The target is FMN reductase (NADH) 3.

Target sequence: MDMAFLNEKDDAISQSDFKMSMRHLAGAVSVITVGDEEERTGFTATSVSSLSADVPSVIVSVNRTSSSWPVLEKYCRFCINVLACDQEHVAQSFAGVGGRRGVERYAGAQWHKLATGTAALKDALTVLDCELETAIPHYSHAILIGRVRAITLRQSAEPLLYWRGGYRRLQIASALHPEN

Starting minibinder sequence: MTVDDLTPDQRERLYALLEEHKDDYGDPSPEHFKRFVGAHSEEDIAAALESDQAASMVIFELFNL

Folding the sequences together gives this model.
């Protein structure tokens, strides 16, 4: 039986138009890690934003069809690993390049633990180690509110960016333009 | 783009791509396949058929929506 095409009448916006628009929103690339060593997984995301500095907290969204979703619900903690420009291979692995799943996504990088015990990426631009405070299911996703319990910072590193369908790097002024 | 714009070979290859990424996208179904095709331009679909990196970028963008 053919699936009926679900043509919900939304007069303004197609999925393709929405996707094209979102491609212009440049974003810092992060990897969200969750689980313990035996059942850990994670996903690549550009949806990370601060929520509040008064109570250090962040938001990120997760697709509820992702295998990461049930692990997030079980463990109620996660790391946001904001990627440096030399960590594109980590972004690719957590996006499933090469069919990598679950614990396989962690290969090719080094990990350690912070306050919650969730895997934290060595040499990430920054890591935000979070307790999951609230998950708000909505449409295909859940909005996660994370209470930040520990942070790392990597000095003098540049971010990995996503823009117009590709990973991007900042182009830093050359040595011919010293900034003293 | 619509499913009817694809050859049978292209449909088979794209369905296999969705199956390979089911940990991120979920188990493929005719409805998922229609949404995948409809969310992408002809250029995006052609690129996904030609390289694993392009295919993964197309899938990643679905998760970011």
């Amino acid at each position: 039986m053919d699936m009926a095409f679900l043509n919900e009448k939304d007069d303004a916006i197609s999925q393709s138009d929405f996707k094209m628009s979102m491609r212009h929103l440049a974003g810092a690339v992060s990897v969200i890690t969750v689980g313990d060593e035996e059942e850990r997984t994670g996903f690549t995301a550009t949806s990370v934003s601060s929520l509040s500095a008064d109570v250090p907290s962040v938001i990120v969204s997760v697709n509820r069809t992702s295998s990461s979703w049930p692990v997030l619900e079980k463990y109620c903690r996660f790391c946001i690993n904001v990627l440096a420009c030399d960590q594109e291979h980590v972004a690719q692995s957590f996006a499933g390049v090469g069919g990598r799943r679950g614990v396989e996504r962690y290969a090719g990088a080094q990990w350690h633990k912070l306050a919650t015990g969730t895997a934290a990426l060595k040499d990430a631009l920054t890591v935000l180690d979070c307790e999951l405070e609230t998950a708000i299911p909505h449409y295909s996703h859940a909005i996660l509110i994370g209470r930040v319990r520990a942070i790392t910072l990597r000095q003098s590193a540049e971010p990995l960016l996503y823009w117009r369908g590709g990973y991007r790097r900042l182009q830093i002024a050359s040595a011919l333009h010293p900034e003293n | 783009m619509t499913v009817d714009d694809l050859t049978p070979d292209q449909r088979e290859r794209l369905y296999a791509l969705l199956e390979e990424h089911k940990d991120d996208y979920g188990d493929p179904s005719p409805e998922h396949f229609k949404r995948f095709v409809g969310a992408h331009s002809e250029e995006d679909i052609a690129a996904a058929l030609e390289s694993d990196q392009a295919a993964s970028m197309v899938i990643f963008e679905l998760f970011n929506l």

All structures and outcomes described here are computed predictions, and none has been measured in an experiment.

## Trial 1: Positions 20, 44 and 53

The starting design, the first baseline, receives p.Glu20His/p.Asp44Tyr/p.Gln53His. Binder Glu20 in helix 1 rests against target Gly99, Asp44 in helix 3 forms salt bridges with target Lys19 and Arg23, and Gln53 in helix 4 grazes target Glu88 and Gln92.

The combination is predicted to destabilize the complex and is dropped. No reliable binding pose emerges. Removing a carboxylate from between two basic residues is a plausible cause, although the three effects cannot be separated.

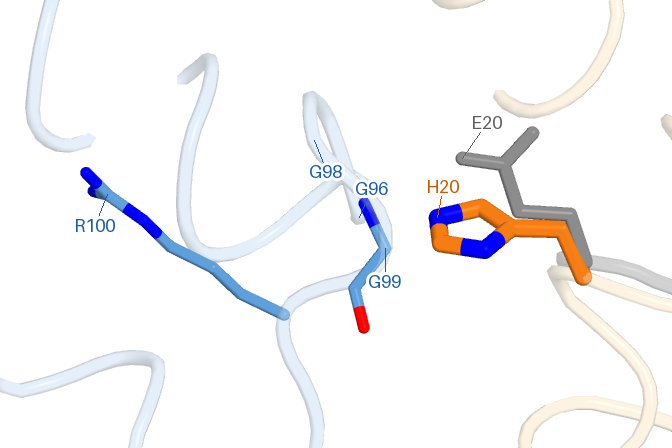
p.Glu20His, overlaid on the baseline pose near target Gly96, Gly98, Gly99 and Arg100, with the old side chain gray, the new one orange and target residues blue. Each close-up shows one of several predicted models, with close polar atoms joined by dashes; a bond that most other predictions lack is treated as absent in the text.

## Trial 2: Position 60

The mutation p.Phe60Leu removes an aromatic ring from helix 4, where it lies against target Thr44 and Tyr162.

Leucine is predicted to destabilize the complex, so phenylalanine stays. The variant cannot be placed with confidence, but the result suggests that this site needs the size or flat face of the ring as well as its hydrophobicity.

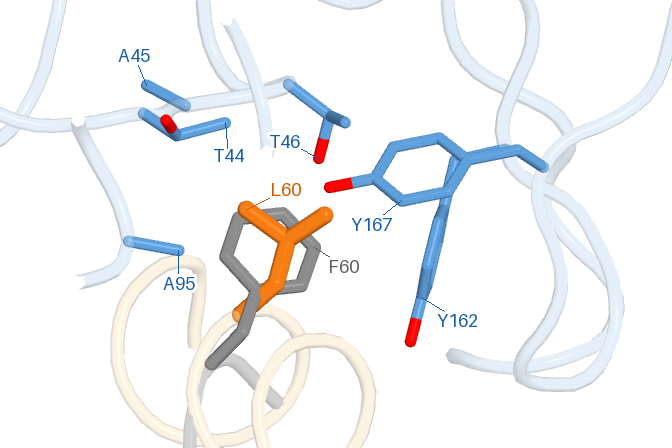
p.Phe60Leu among target Thr44, Ala45, Thr46 and Tyr162.

## Trial 3: Positions 24, 25 and 52

This trial applies p.Asp24Glu/p.Tyr25Leu/p.Asp52Pro. In binder helix 1, Asp24 pairs with target Arg105 and the Tyr25 backbone hydrogen-bonds to target Thr65. Asp52, in binder helix 4, has no lasting contact.

Together the mutations are predicted to stabilize the complex greatly, and all enter the baseline. Glu24 keeps the salt bridge and makes a backbone hydrogen bond to Thr65, which Leu25 only brushes. Pro52 lightly touches target Val97 and Gly98, while binder Met57 and Phe60 gain packing with target Gly165 and Ala45, respectively. Proline may restrain the backbone and help seat helix 4, but no single mutation can be credited.

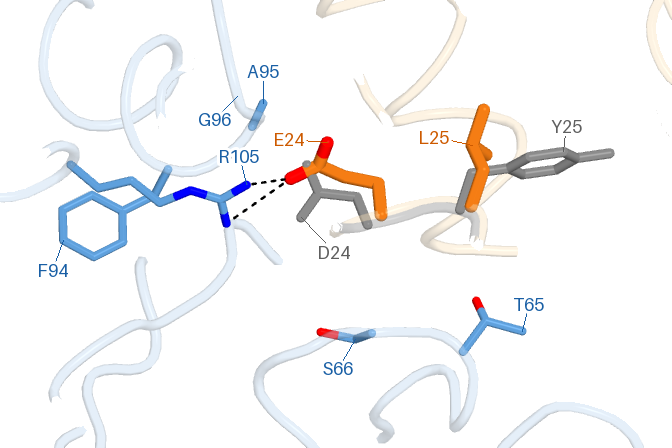
p.Asp24Glu/p.Tyr25Leu near target Thr65, Ala95 and Arg105.

## Trial 4: Positions 52 and 62

Two helix 4 residues change in p.Pro52Leu/p.Leu62Thr. Both contact the target only marginally, Pro52 at target Val97 and Gly98, and Leu62 at target Gln15.

The pair is predicted to destabilize the complex severely and is rejected. No dependable pose results. The faint original contacts do not explain the loss, which may instead involve the binder's own fold, since β-branched threonine suits a helix less well than leucine.

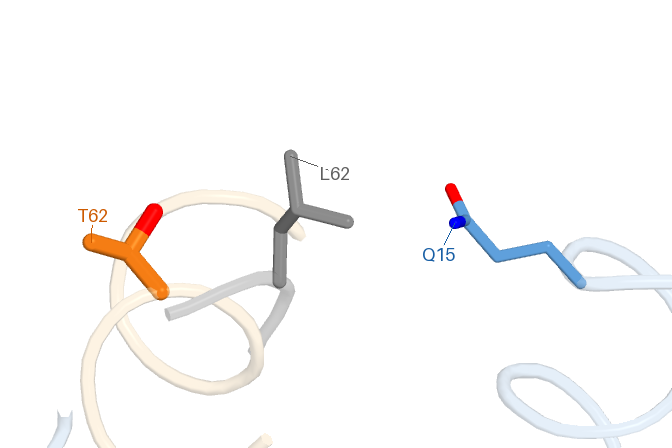
p.Leu62Thr beside target Gln15.

## Trial 5: Positions 20, 23 and 63

The mutations are p.Glu20Ile/p.Asp23Pro/p.Phe63Glu. Binder Glu20 touches target Gly99, and Asp23 has a backbone hydrogen bond with target Ser67 and a salt bridge with target Arg101. In helix 4, Phe63 lies against target Phe43, Asn63 and Ser66.

This set is predicted to destabilize the complex strongly, and the baseline stands. The binder's placement becomes uncertain. Proline lacks both an amide hydrogen and a charge, so it could undo both Asp23 interactions, though the other mutations may also contribute.

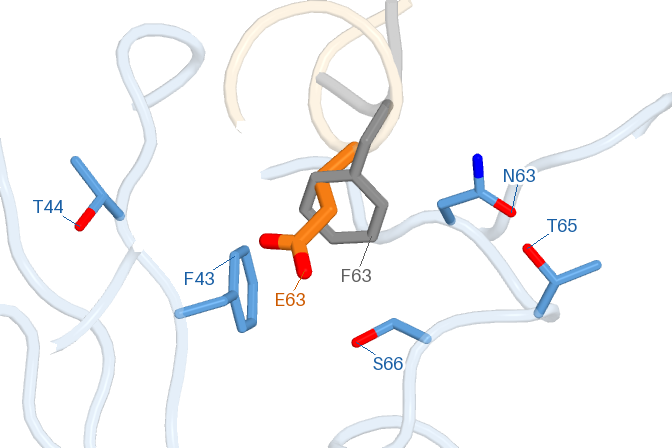
p.Phe63Glu near target Phe43, Asn63 and Ser66.

## Trial 6: Position 63

Here p.Phe63Asn is tested alone. Besides its ring contacts, binder Phe63 makes backbone hydrogen bonds to target Asn63 and His141.

The mutation is predicted to stabilize the complex and is carried forward. The binder's new asparagine touches and hydrogen-bonds to target Asn63, and the His141 bond remains. Binder Asn64 gains a bond to the target Thr44 backbone while losing one to target Thr46, and the bond to target Thr65 passes from binder Glu24 to Leu25. A small neutral amide appears to match this polar patch better than a ring.

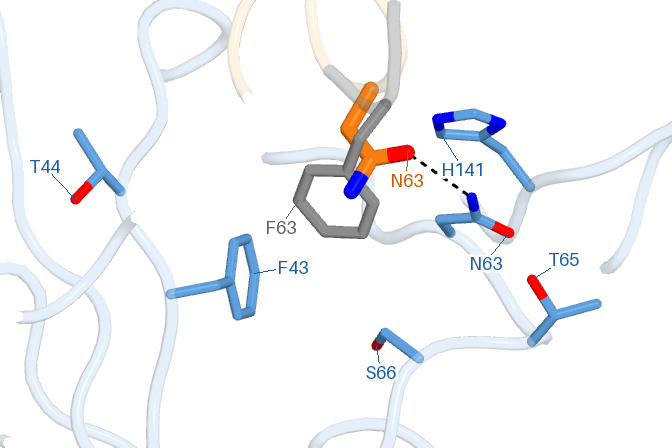
p.Phe63Asn near target Thr44, Asn63 and His141.

## Trial 7: Positions 25, 40 and 53

Next comes p.Leu25Arg/p.His40Gln/p.Gln53His. The binder's Leu25 backbone bonds to target Thr65, its loop residue His40 touches and hydrogen-bonds to target Lys19, and its Gln53 skims target Gln92 and Val97.

The variant, predicted to destabilize the complex greatly, is discarded. It has no trustworthy pose. One possibility is that arginine brings unfavorable positive charge to a helix facing target Arg101 and Arg105.

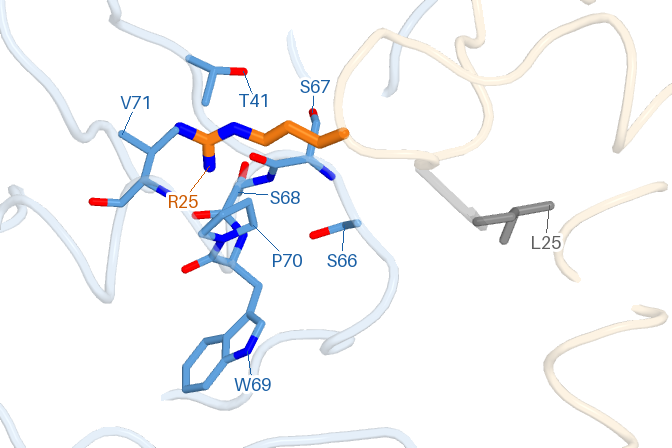
p.Leu25Arg, overlaid on the baseline pose near target Ser66, Ser67, Ser68 and Trp69.

## Trial 8: Position 38

With p.Gly38Leu, a side chain is added in helix 2, where glycine only grazes target Ser16.

The predicted stability of the complex is essentially unchanged, and the baseline keeps glycine. Leucine makes the same glancing contact, so its extra hydrophobic surface probably finds little to bury against.

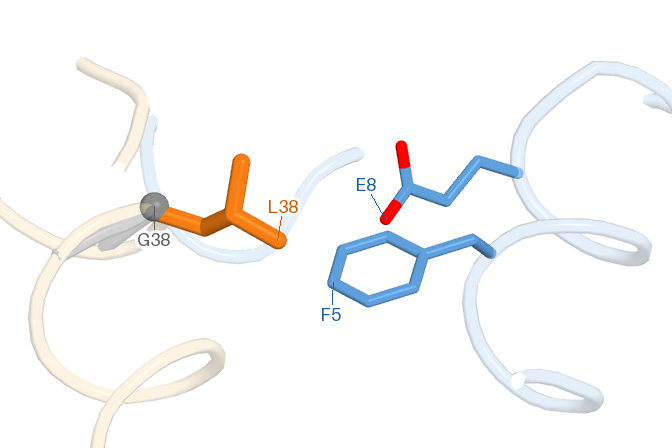
p.Gly38Leu with target Phe5 and Glu8.

## Trial 9: Position 60

The mutation p.Phe60Leu returns on the current baseline, where the ring contacts target Thr44, Ala45, Thr46 and Tyr162.

Again it is predicted to destabilize the complex and is not kept. Leucine reaches three of those residues but misses Ala45. Binder Ser56 loses packing with target Val97, as does binder Leu65 with target Arg23 and Tyr162, although binder Ala39 gains target Gln15. The ring may therefore help position its neighbors.

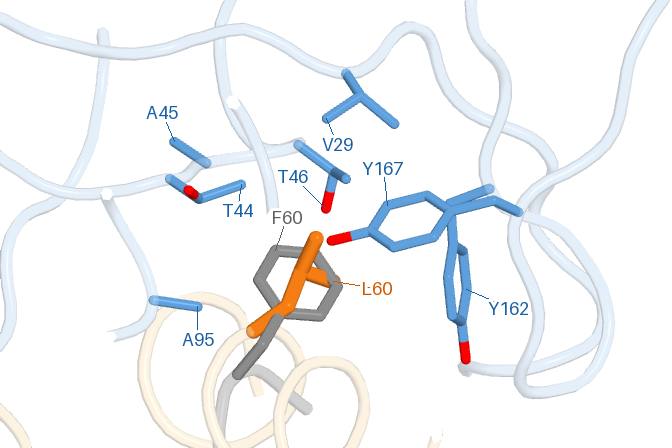
p.Phe60Leu among target Thr44, Ala45, Thr46, Tyr162 and Tyr167.

## Trial 10: Positions 24 and 40

In p.Glu24Asp/p.His40Gln, an acid is shortened and an imidazole becomes an amide. Binder Glu24 touches target Ala95 and pairs with target Arg105, while His40 rests on and hydrogen-bonds to target Lys19.

These mutations are predicted to stabilize the complex, and both join the baseline. Asp24 and Gln40 preserve the polar interactions but give up the packing, and binder Glu61 now lies against Lys19. Glutamine may let that lysine settle among the binder's acids, though its effect is not isolated. Its presence in trial 7 shows why a combined result cannot be assigned to every member.

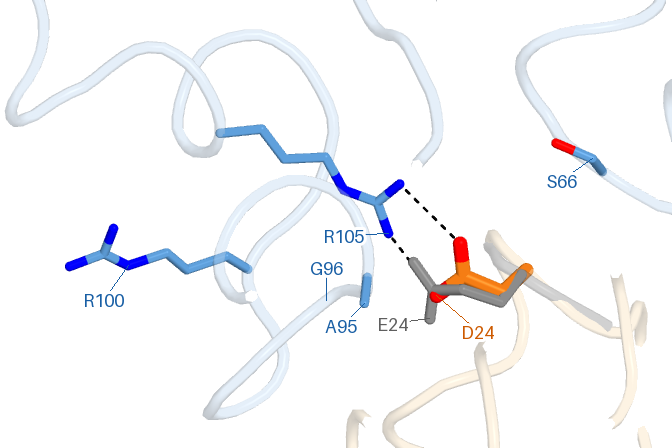
p.Glu24Asp near target Ala95 and Arg105.

## Trial 11: Position 32

The mutation p.His32Arg alters a helix 2 residue with no persistent target contact.

It is predicted to leave stability about the same and is not adopted. Arginine just reaches target Thr65. Binder Phe60 trades target Ala45 for Ala95 and Tyr167, and binder Met57 loses target Gly165 and Gly166, shifts that may roughly cancel.

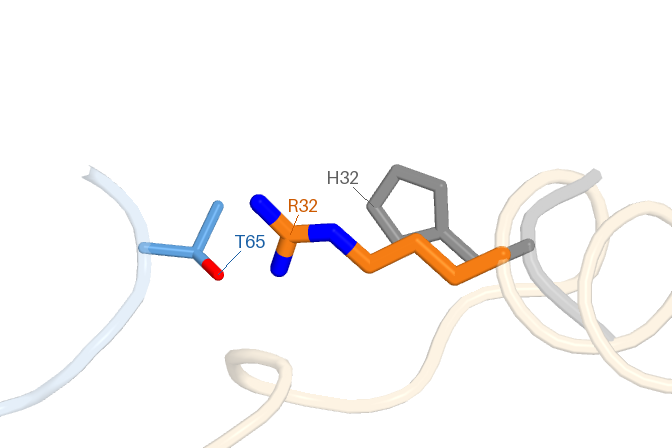
p.His32Arg beside target Thr65.

## Trial 12: Position 57

In helix 4, p.Met57Ala truncates a side chain that spreads over target Tyr162, Gly165, Gly166 and Tyr167.

The predicted effect is about neutral, and methionine remains. Alanine keeps only a faint contact with Tyr162, while binder Phe60 again exchanges target Ala45 for Ala95 and Tyr167. Either the methionine contacts contribute little or the neighboring ring compensates for them.

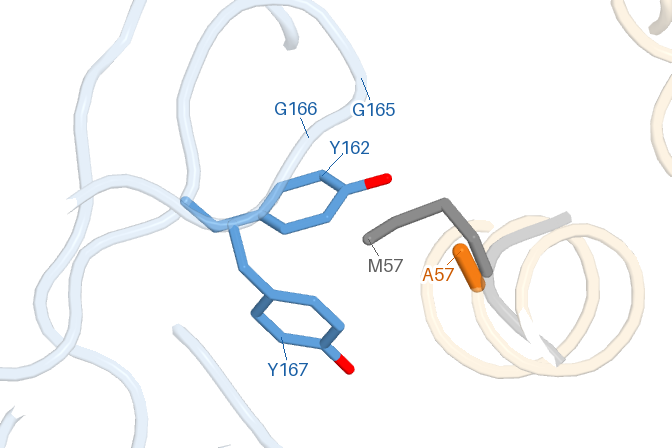
p.Met57Ala near target Tyr162, Gly165, Gly166 and Tyr167.

## Trial 13: Positions 22, 24 and 35

This variant carries p.Lys22Gly/p.Asp24Glu/p.Arg35Lys. Binder Lys22 brushes target Thr65 and Arg101, Asp24 pairs with target Arg105, and Arg35 in helix 2 grazes target Gln15.

The changes are predicted to destabilize the complex and are set aside. The mutated positions keep their contacts, and Glu24 adds target Ala95. Nearby hydrogen bonds rearrange, however, with binder Glu20 losing its bond to the target Gly99 backbone. Glycine may loosen helix 1, or the longer acid may shift it.

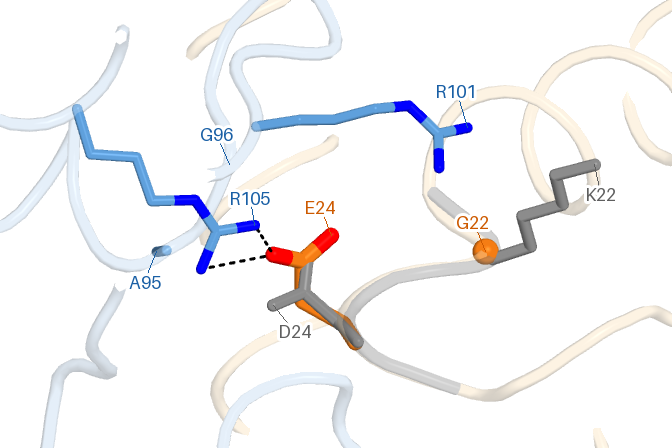
p.Lys22Gly/p.Asp24Glu near target Ala95, Arg101 and Arg105.

## Trial 14: Positions 44 and 60

The pair p.Asp44Asn/p.Phe60Gly neutralizes the acid bridging target Lys19 and Arg23 and deletes the ring lying on target Thr44, Ala45, Thr46 and Tyr162.

It is predicted to destabilize the complex sharply, so the baseline is retained. No convincing pose is found. Lost charge pairing, lost packing and a flexible glycine within helix 4 could all contribute.

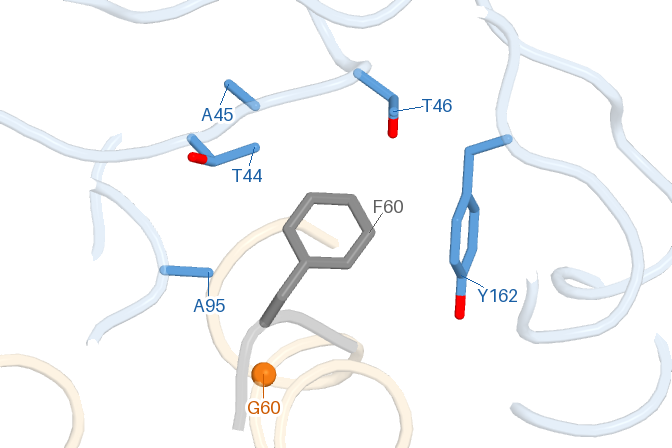
p.Phe60Gly among target Thr44, Ala45, Thr46 and Tyr162.

## Trial 15: Positions 25 and 40

Two hydrogen-bonding residues change in p.Leu25Thr/p.Gln40Trp. Binder Leu25 bonds through its backbone to target Thr65, and Gln40 bonds to target Lys19.

The mutations are predicted to destabilize the complex greatly, and neither is kept. Both bonds disappear: Thr25 scarcely touches Thr65, and Trp40 makes no sustained contact. Tryptophan lacks a side-chain acceptor like those of histidine and glutamine, which may explain its separation from Lys19, while threonine may disturb the local backbone.

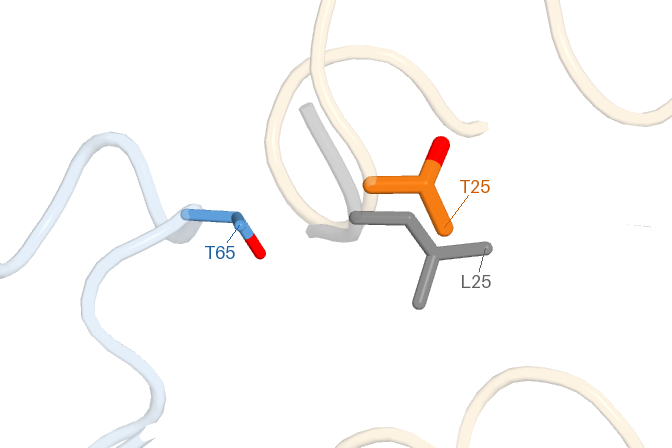
p.Leu25Thr beside target Thr65.

## Trial 16: Positions 19 and 60

In p.Glu19Arg/p.Phe60Val, a helix 1 acid that grazes target Arg101 becomes basic, and valine replaces the ring contacting target Thr44, Ala45, Thr46 and Tyr162.

The variant is predicted to destabilize the complex and is dropped. Binder Arg19 has no stable partner, Val60 packs only against Thr44, and binder Glu20 loses its backbone bond to Arg101. An underfilled site would agree with the leucine trials, though charge repulsion near Arg101 may add to the cost.

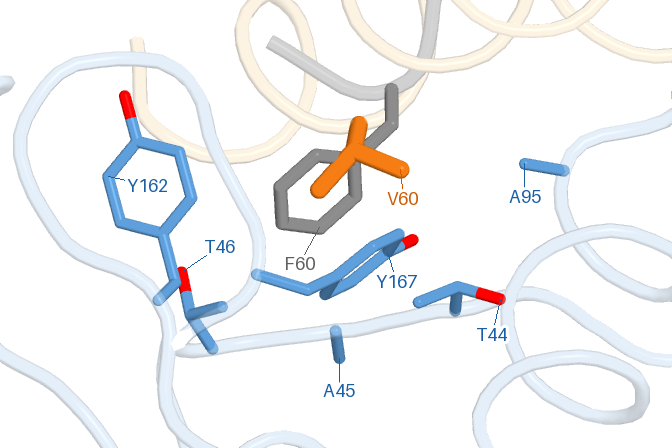
p.Phe60Val among target Thr44, Ala45, Thr46 and Tyr162.

## Trial 17: Position 24

The single mutation p.Asp24Tyr exchanges the salt-bridge partner of target Arg105 for a large neutral aromatic residue.

Tyrosine is predicted to destabilize the complex strongly, and aspartate stays. The new residue lies against target Phe43 and Ala95 and hydrogen-bonds to the target Thr44 backbone. Yet the salt bridge vanishes, as do binder Glu20's backbone bond to target Arg101 and binder Asp23's packing with target Ser67. The added contacts apparently cannot repay the lost charge pair and the disturbance along helix 1.

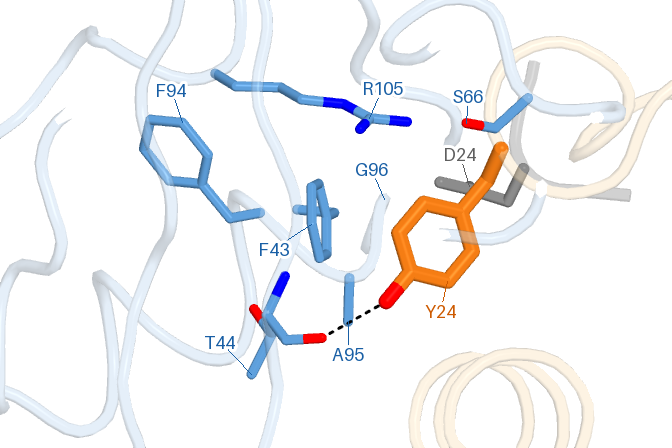
p.Asp24Tyr near target Phe43, Thr44, Ala95 and Arg105.

## Trial 18: Positions 23, 59 and 64

The mutations are p.Asp23Asn/p.Ile59His/p.Asn64Ile. Binder Asp23 bonds to target Ser67 and pairs with target Arg101. In helix 4, Ile59 skims target Ala95, while Asn64 touches target Ala45 and hydrogen-bonds to the target backbone at Thr44 and Thr46.

The set is predicted to destabilize the complex severely and is rejected. The pose is unresolved, so the cause is uncertain. Likely contributors are the missing charge at position 23 and an isoleucine side chain that cannot hydrogen-bond.

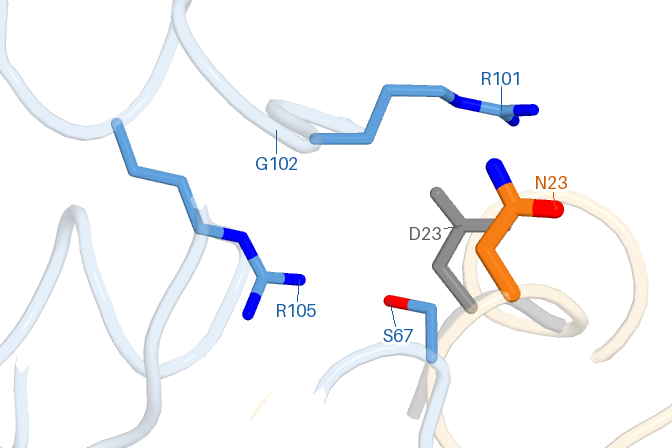
p.Asp23Asn, overlaid on the baseline pose near target Ser67, Arg101 and Arg105.

## What the predictions favor

The best design overall is the baseline from trial 10, which differs from the start by p.Tyr25Leu/p.His40Gln/p.Asp52Pro/p.Phe63Asn. Together these mutations are predicted to stabilize the complex greatly, and the interface is modelled with confidence.

Final sequence: MTVDDLTPDQRERLYALLEEHKDDLGDPSPEHFKRFVGAQSEEDIAAALESPQAASMVIFELNNL

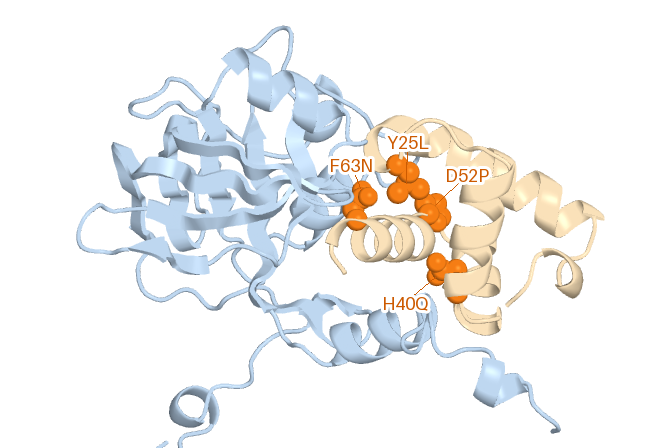
The whole final complex, with the target pale blue, the binder pale orange and side chains that differ from the start as orange spheres.

The predictions favor acids facing the target's two basic patches. Binder Asp23 and Asp24 meet target Arg101 and Arg105, and binder Asp44 and Glu61 meet target Lys19 and Arg23, supported by a hydrogen-bond acceptor such as glutamine at binder position 40. Of these positions, only 24 is tested alone.

In binder helix 4, they favor a phenylalanine ring at 60 against target Tyr162 and the Thr44 to Thr46 segment. Small amides suit positions 63 and 64, bonding to target Asn63 and the target backbone. Binder Leu25 and Pro52 are favored only as part of a combination, while the mutations tried at 32, 38 and 57 matter little.

The predictions argue against shrinking binder Phe60 or trading the acid at 24 for aromatic bulk. Less directly, they disfavor removing the other paired charges, placing tryptophan at 40, and introducing glycine at 22 or proline at 23.